# Designing a minibinder against a flavodoxin-like domain

The target is a flavodoxin-like domain-containing protein from an Acidobacteriota bacterium.

Target sequence: MAAHILQVAYYDTLQEIRAKMLEAAGYQVTSVLGNDNAMGLNGAVIATADLVVVGFSTPHSVRAAMVHWFKAHYPKIPVVALQFYGWEKFAEADVATLSEDPTIWLAEIASILKS

Starting binder sequence: KITRTYKLDDGYTAILTFWKISESPELKVISVKVKDPDGDIDIFGQFPMDEAPKKVNKSKAIRNGNVVPLKQSKKFYKELKKVLKELIEEVKNQ

Backbone model:
Amino acid sequence: MAAHILQVAYYDTLQEIRAKMLEAAGYQVTSVLGNDNAMGLNGAVIATADLVVVGFSTPHSVRAAMVHWFKAHYPKIPVVALQFYGWEKFAEADVATLSEDPTIWLAEIASILKS
Amino acid sequence: KITRTYKLDDGYTAILTFWKISESPELKVISVKVKDPDGDIDIFGQFPMDEAPKKVNKSKAIRNGNVVPLKQSKKFYKELKKVLKELIEEVKNQ
């Protein structure tokens, strides 16, 4: 069965292209825009996710809060935080990786899902 | 991967990158990064190559690592669209 990725995005054009990249890599993707919509998802749907990706196109505090919420409520699900700049810190994320190069962040996701 | 840098008016620099994730048209992608005269990234977006000239005005502005509302002139977007079309033509001739 294909791994299921939950994507939290903050801008629809980036969400769309990222979802297509993940689907092309063979994943089933659930996408939501914004923290409120992510937290409002059916908990049974969230619990089926094998990995969460948090997008970068919002202030850092909003992204960090999203990472915190997922780790607090679903600690077994790995969280990948996409970075706009490489110096951005996400202490609670399982991985933080640069967003611009899809070969890098897709490889990071594949690495987590293989382990 | 093809990266090209274009000088724009008023000291802006466009750094455009073509990514071929797959042969699907939707996954031939252009990343748009524009630096202001001080070198800070002012705009970032990613689009399917064939949609990039039409959609580039929807790119987010970024200041000090934060995404902010985009405020650029029609002239600016005309220049950016021109260099996008130049990259697209180069890629299609490869």

All structures and binding outcomes here are computed predictions, not measurements.

## Trial 1

Predicted binding verdict, I21R/L27M/I41R/V67D in the binder: much worsened. No reliable complex emerges. In the starting design, binder I21 rests on target P102, L27 on target K20 and M21, I41 on target F84, and V67 on target S57 and T58. Putting charges at three of these nonpolar positions plausibly spoils the packing, though no substitution is tested alone.

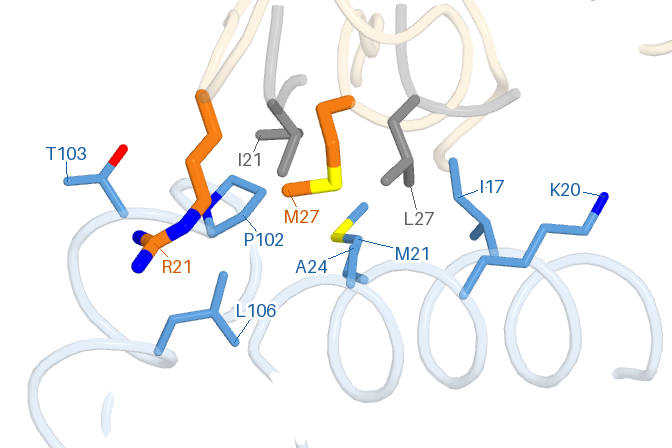
Binder L27M and I21R near target K20, M21 and P102, with old side chains gray, new ones orange and target residues blue. Here and below, any dashes link polar atoms that lie close in one sampled model; the discussion ignores those that don't recur across predictions.

## Trial 2

After W19F/I43L/N64G/V67P, the binder is predicted to gain affinity over the starting design. On strand 2, the smaller F19 keeps target D101 and P102 but gives up E100. Binder L43 has no steady contact, G64 grazes target R63, and P67 only brushes target S57.

Binder G65 gains a backbone-to-backbone hydrogen bond with target T58. A flexible glycine and a rigid proline nearby may help shape this loop, but the credit cannot be divided. This variant becomes the parent sequence.

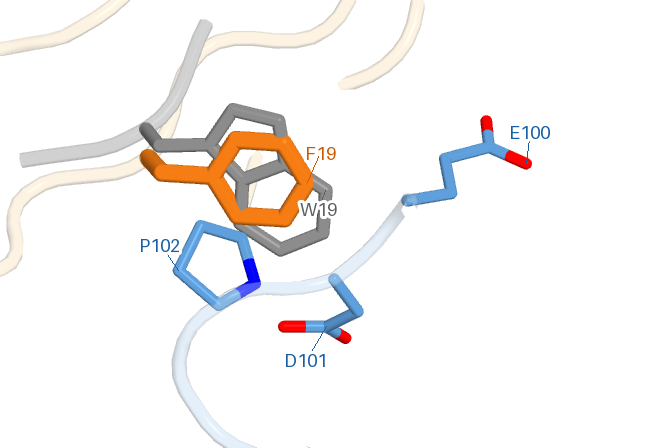
Binder W19F beside target E100, D101 and P102.

## Trial 3

Swapped into the parent sequence, E23K is predicted to boost binding. This loop position has no steady target contact with either charge. Elsewhere, binder I62 gains packing against target L14, while binder E26 loses its salt bridge to target K20. Extra positive charge may suit the target's acidic residues, but no direct contact explains the gain. E23K is carried forward.

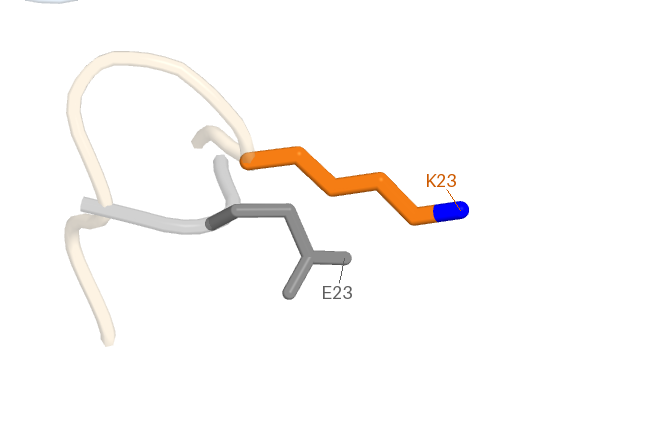
Binder E23K, with the old binder laid onto the new pose and no target residue close enough to draw.

## Trial 4

Predicted binding verdict, F19L/L43K/G65A/P67K in the binder: sharply worsened. The complex cannot be modelled with confidence. In the updated parent, binder L43 lies against target F56, and P67 against target Y11 and S57. Charged, flexible lysines probably suit these aromatic surfaces poorly, but the binder's F19 ring and hydrogen-bonding G65 are replaced too, so the cause is unresolved.

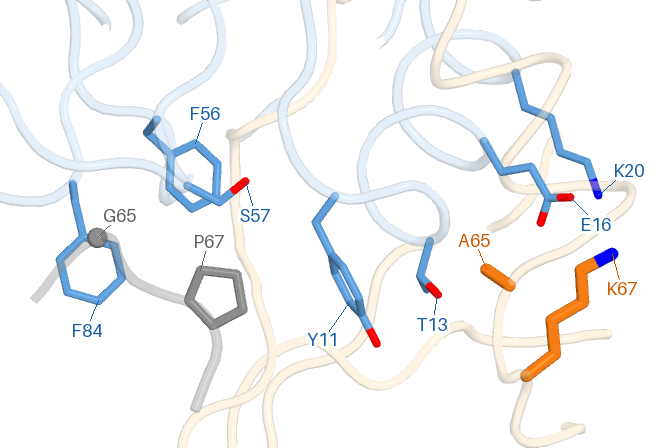
Binder G65A and P67K, laid onto the parent's pose, near target Y11, F56 and S57.

## Trial 5

After K60Y, the binder is predicted to lose affinity relative to the parent sequence. Loop residue K60 lies along target Y11 and hydrogen-bonds to it through the backbone. Tyrosine touches target Y11, L14 and S57, but that bond disappears, as does the one from binder G65 to target T58. The bulky ring may displace the loop, trading hydrogen bonds for packing.

On strand 4, binder I41 picks up target F84, F44 picks up target F56 and F84, and L43 leaves target F56. Binder I62 also loses target L14.

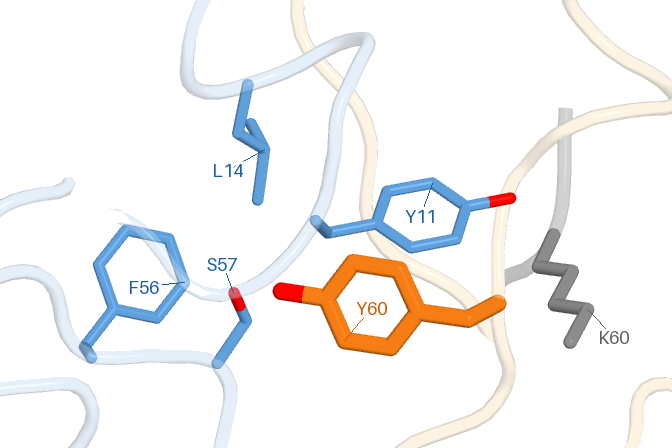
Binder K60Y among target Y11, L14, F56 and S57.

## Trial 6

Swapped into the parent sequence, L87F leaves predicted binding essentially unaltered. The position is on binder helix 2, where neither side chain steadily touches the target, which probably explains the tolerance. A few distant contacts shift, with binder I21 exchanging target M21 for L106 and binder N66 leaving target P59. The parent keeps L87.

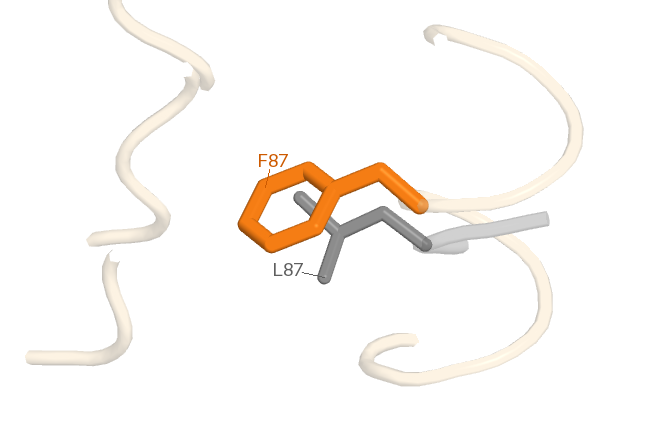
Binder L87F, with no target residue close enough to draw.

## Trial 7

Predicted binding verdict, F19N/P25R/L27I/E51M in the binder: greatly worsened. No dependable pose is found. In the parent, binder P25 meets target A24, L27 spans target K20, M21 and A24, and E51 just reaches target K20. A small, polar asparagine is an unlikely stand-in for the F19 ring against target P102, although the other substitutions may also contribute.

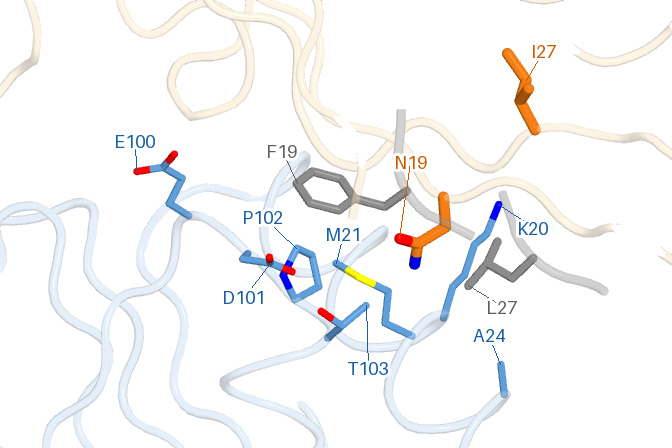
Binder L27I and F19N, laid onto the parent's pose, near target K20, M21, A24, D101 and P102.

## Trial 8

After F47E/K60R/I62E/P67L, the binder shows a large predicted loss in affinity, and its placement becomes uncertain. On strand 5, binder I62 normally sits against target L14 and F84, a greasy site where a carboxylate would be costly to bury. That is only one candidate cause: binder K60 and P67 both contact target Y11, and F47 lightly touches target I17.

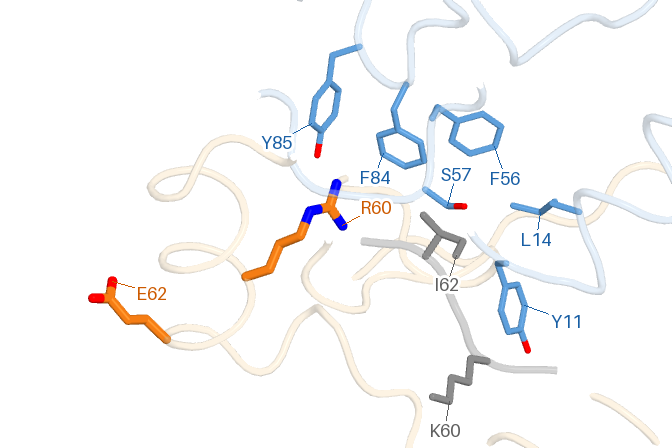
Binder I62E and K60R, laid onto the parent's pose, near target Y11, L14 and F84.

## Trial 9

Swapped into the parent sequence, K33Q/F47K/G65A/N66Q is predicted to impair binding severely. No convincing complex forms. Neutral glutamine cannot keep the salt bridge from binder K33 to target E100, and binder F47 near target I17 becomes charged. The remaining substitutions alter binder G65 and N66, which meet target T58 and P59. Their separate effects are unknown here.

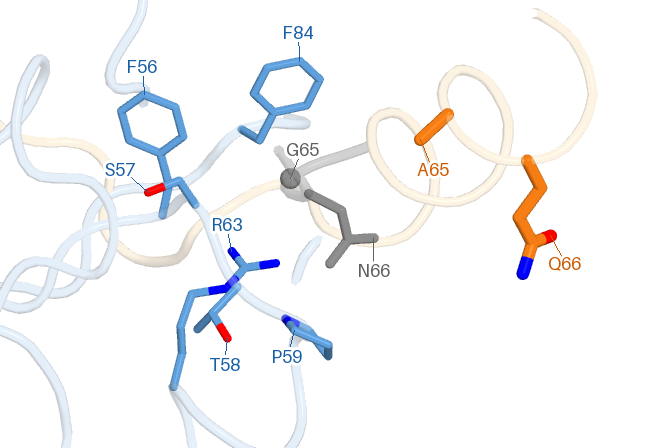
Binder G65A and N66Q, laid onto the parent's pose, near target T58, P59 and R63.

## Trial 10

Predicted binding verdict, K20R/V29N/E51L/S59A in the binder: much worsened. The model settles on no trustworthy pose. Binder K20, E51 and S59 only skim the target, whereas V29 on strand 3 nestles against target I17 and M21. Placing a polar amide on that hydrophobic helix face is the likeliest problem, though it is not isolated.

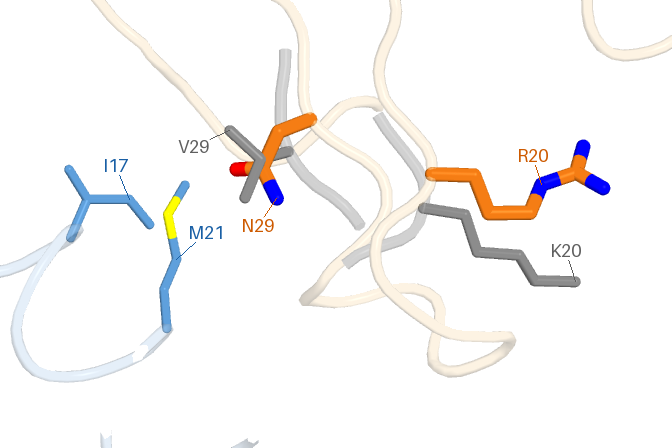
Binder V29N and K20R, with target I17 and M21.

## Trial 11

After F19P/K60Q/N66S/P67A, the binder is expected to lose much of its affinity, and no reliable pose remains. Proline removes the ring facing target D101 and P102, and its lack of a backbone NH may disrupt binder strand 2. The other substitutions all affect residues that meet target Y11, S57 or P59, so the damage could be shared.

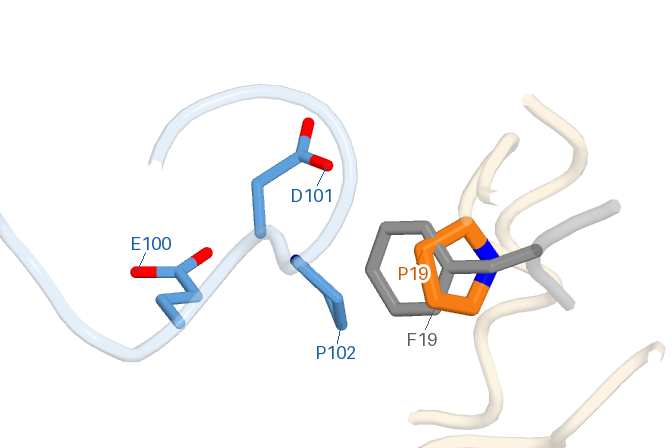
Binder F19P, laid onto the parent's pose, beside target E100, D101 and P102.

## Trial 12

Swapped into the parent sequence, G65A is predicted to impair binding. The backbone hydrogen bond to target T58 is lost, and alanine makes only glancing contacts with target T58, P59, H60 and R63. Even a methyl group may block the close approach, or disfavor the backbone shape, that glycine allows. The strand 4 and I62 contacts shift as in trial 5. G65A may therefore account for part of the predicted losses in trials 4 and 9.

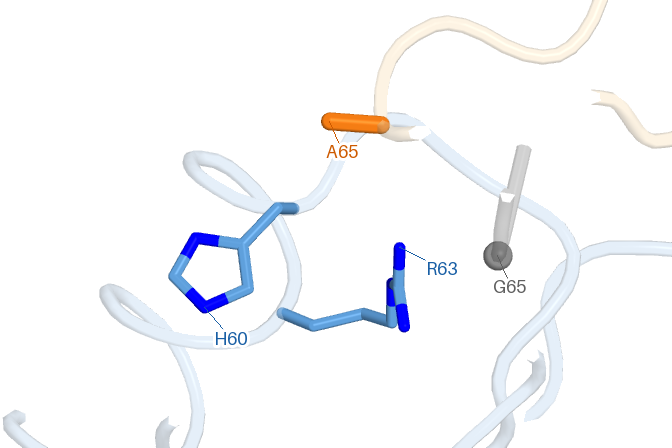
Binder G65A near target H60 and R63, with the old binder laid onto the new pose.

## Trial 13

Predicted binding verdict, F19W/K20R/L27Y/G64A in the binder: greatly worsened. Binder W19 keeps target D101 and P102, R20 still grazes target T103, and Y27 adds target I17 to the leucine's contacts. Binder A64 brushes target P59 instead of F84 and Y85.

Elsewhere, binder K60 loses its hydrogen bond to target Y11, I62 leaves target L14, and the strand 4 shift recurs. Each new side chain is larger, so crowding is possible, but the contacts do not explain so large a drop.

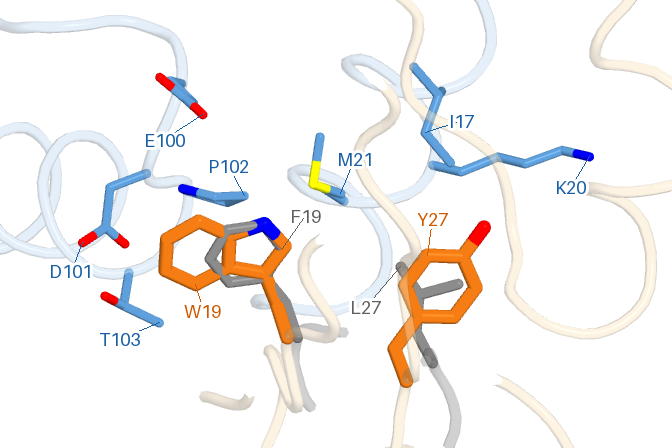
Binder L27Y and F19W near target I17, K20, M21, D101 and P102.

## Trial 14

After G65H, the binder shows a steep predicted loss in affinity relative to the parent sequence. Where glycine hydrogen-bonds to target T58, histidine yields no credible complex. The order of glycine, then alanine, then histidine suggests that this loop position has almost no room for a side chain.

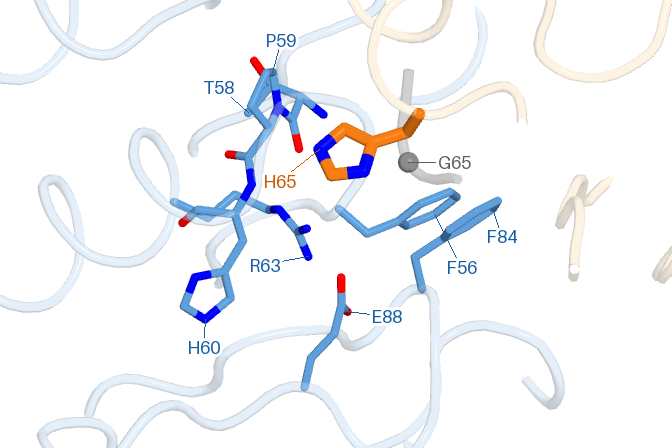
Binder G65H near target T58, P59, H60 and R63.

## Trial 15

Swapped into the parent sequence, F19Y does not appreciably alter predicted binding. Tyrosine keeps the ring against target D101 and P102, and its hydroxyl brings no evident benefit. The strand 4 shift appears here too, so it need not signal harm. The parent keeps F19.

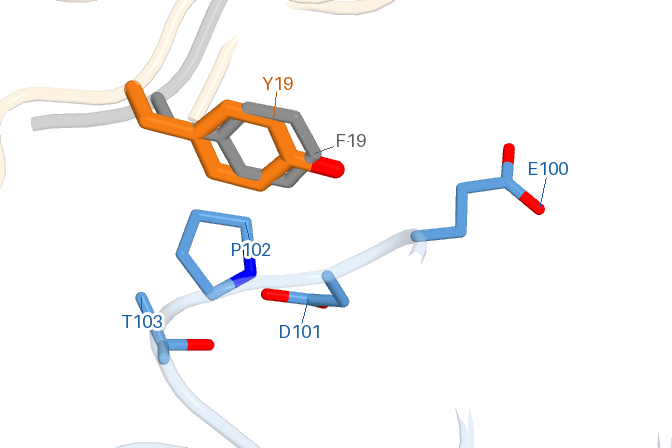
Binder F19Y beside target E100, D101, P102 and T103.

## Trial 16

Predicted binding verdict, F19A in the binder: sharply worsened. Removing the ring that covers target D101 and P102 is enough to leave the pose unresolved. Together with the tolerated tyrosine, this suggests a need for a broad, flat side chain, as aromatic rings stack well on proline. It also fits the results of the variants carrying leucine, asparagine or proline here.

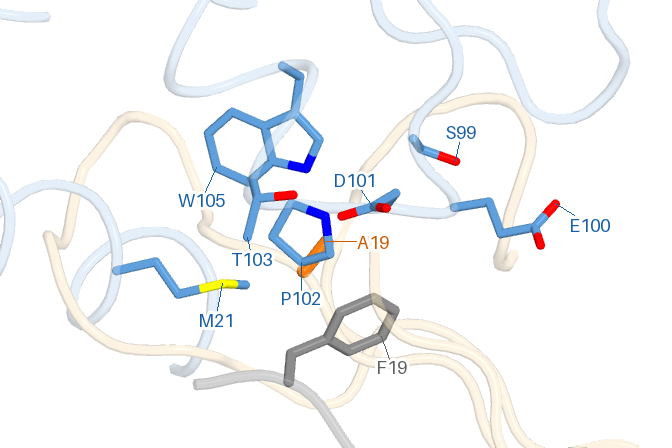
Binder F19A, laid onto the parent's pose, near target E100, D101 and P102.

## Trial 17

After N66K, the binder is predicted to match the parent sequence in affinity. Both side chains on strand 6 lean on target P59, suggesting that this contact does not require an amide. Strand 4 shifts again, binder I62 leaves target L14, and binder K60 loses its hydrogen bond to target Y11, all without a clear net cost. The parent keeps N66.

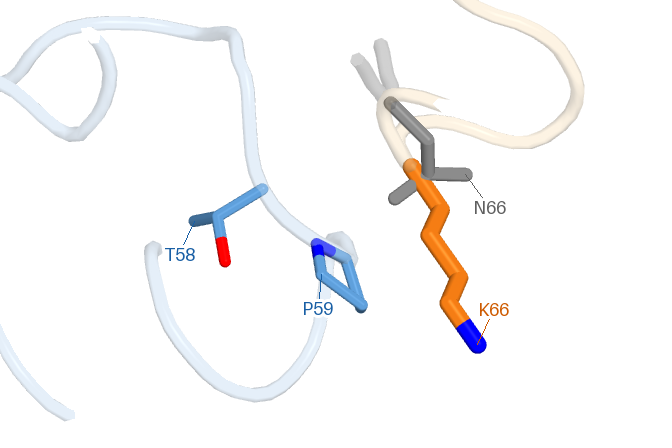
Binder N66K beside target T58 and P59.

## Trial 18

Swapped into the parent sequence, I21L/K55F/K60A/G64S leaves predicted binding about the same. Binder L21 preserves the hydrophobic contacts with target M21 and P102. Binder F55 and A60 have no steady partners, so position 60 gives up target Y11, and S64 just touches target P59.

The pose shifts: binder D40 hydrogen-bonds to target Y85, I41 meets target F84, and F44 meets target L14. These gains may offset the losses, which include binder L27 with target K20, L43 with target F56, and I62 with target L14. The variant is not carried forward.

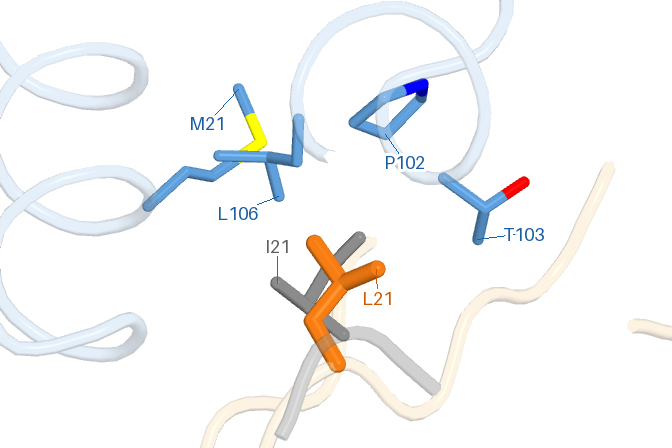
Binder I21L among target M21, P102, T103 and L106.

## What the predictions favor

The best design is the one from trial 3, carrying W19F/E23K/I43L/N64G/V67P. Its interface is confidently modelled, and its predicted binding is far better than that of the starting design.

Final binder sequence: KITRTYKLDDGYTAILTFFKISKSPELKVISVKVKDPDGDIDLFGQFPMDEAPKKVNKSKAIRGGNPVPLKQSKKFYKELKKVLKELIEEVKNQ

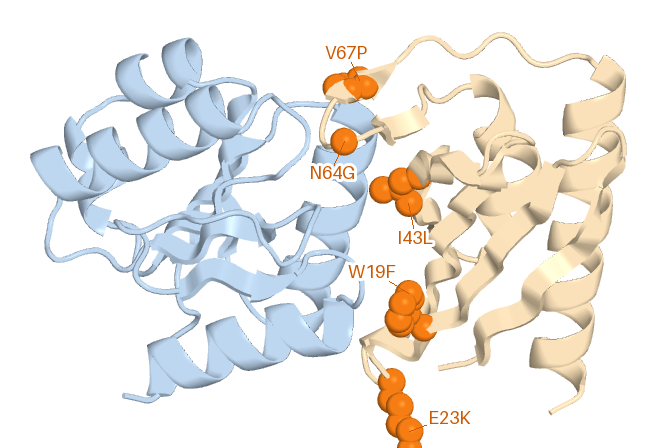
The final complex, with the target pale blue, the binder pale orange and side chains that differ from the start as orange spheres.

The clearest predicted preferences are at binder positions 19 and 65. Position 19 favors phenylalanine or tyrosine against target D101 and P102. Position 65 favors glycine, whose backbone bonds to target T58.

The models also favor hydrophobic side chains at binder positions 21, 27, 29 and 48, covering target I17, M21, A24 and P102, and at 43 and 62, against target F56, L14 and F84. Binder P67 rests on target Y11 and S57. The evidence for these comes from contacts and combined substitutions, so it is less certain.

Positive charge fits the target's acidic loop, where binder K1 pairs with target D101 and K33 with target E100. Binder K23 improves predicted binding without a steady contact. Binder position 66 accepts lysine, and K60 on target Y11 appears dispensable in at least one combination.

The predictions argue against any side chain at binder position 65, losing the ring at 19 and tyrosine at 60. More tentatively, they disfavor charged or polar groups on the hydrophobic patches.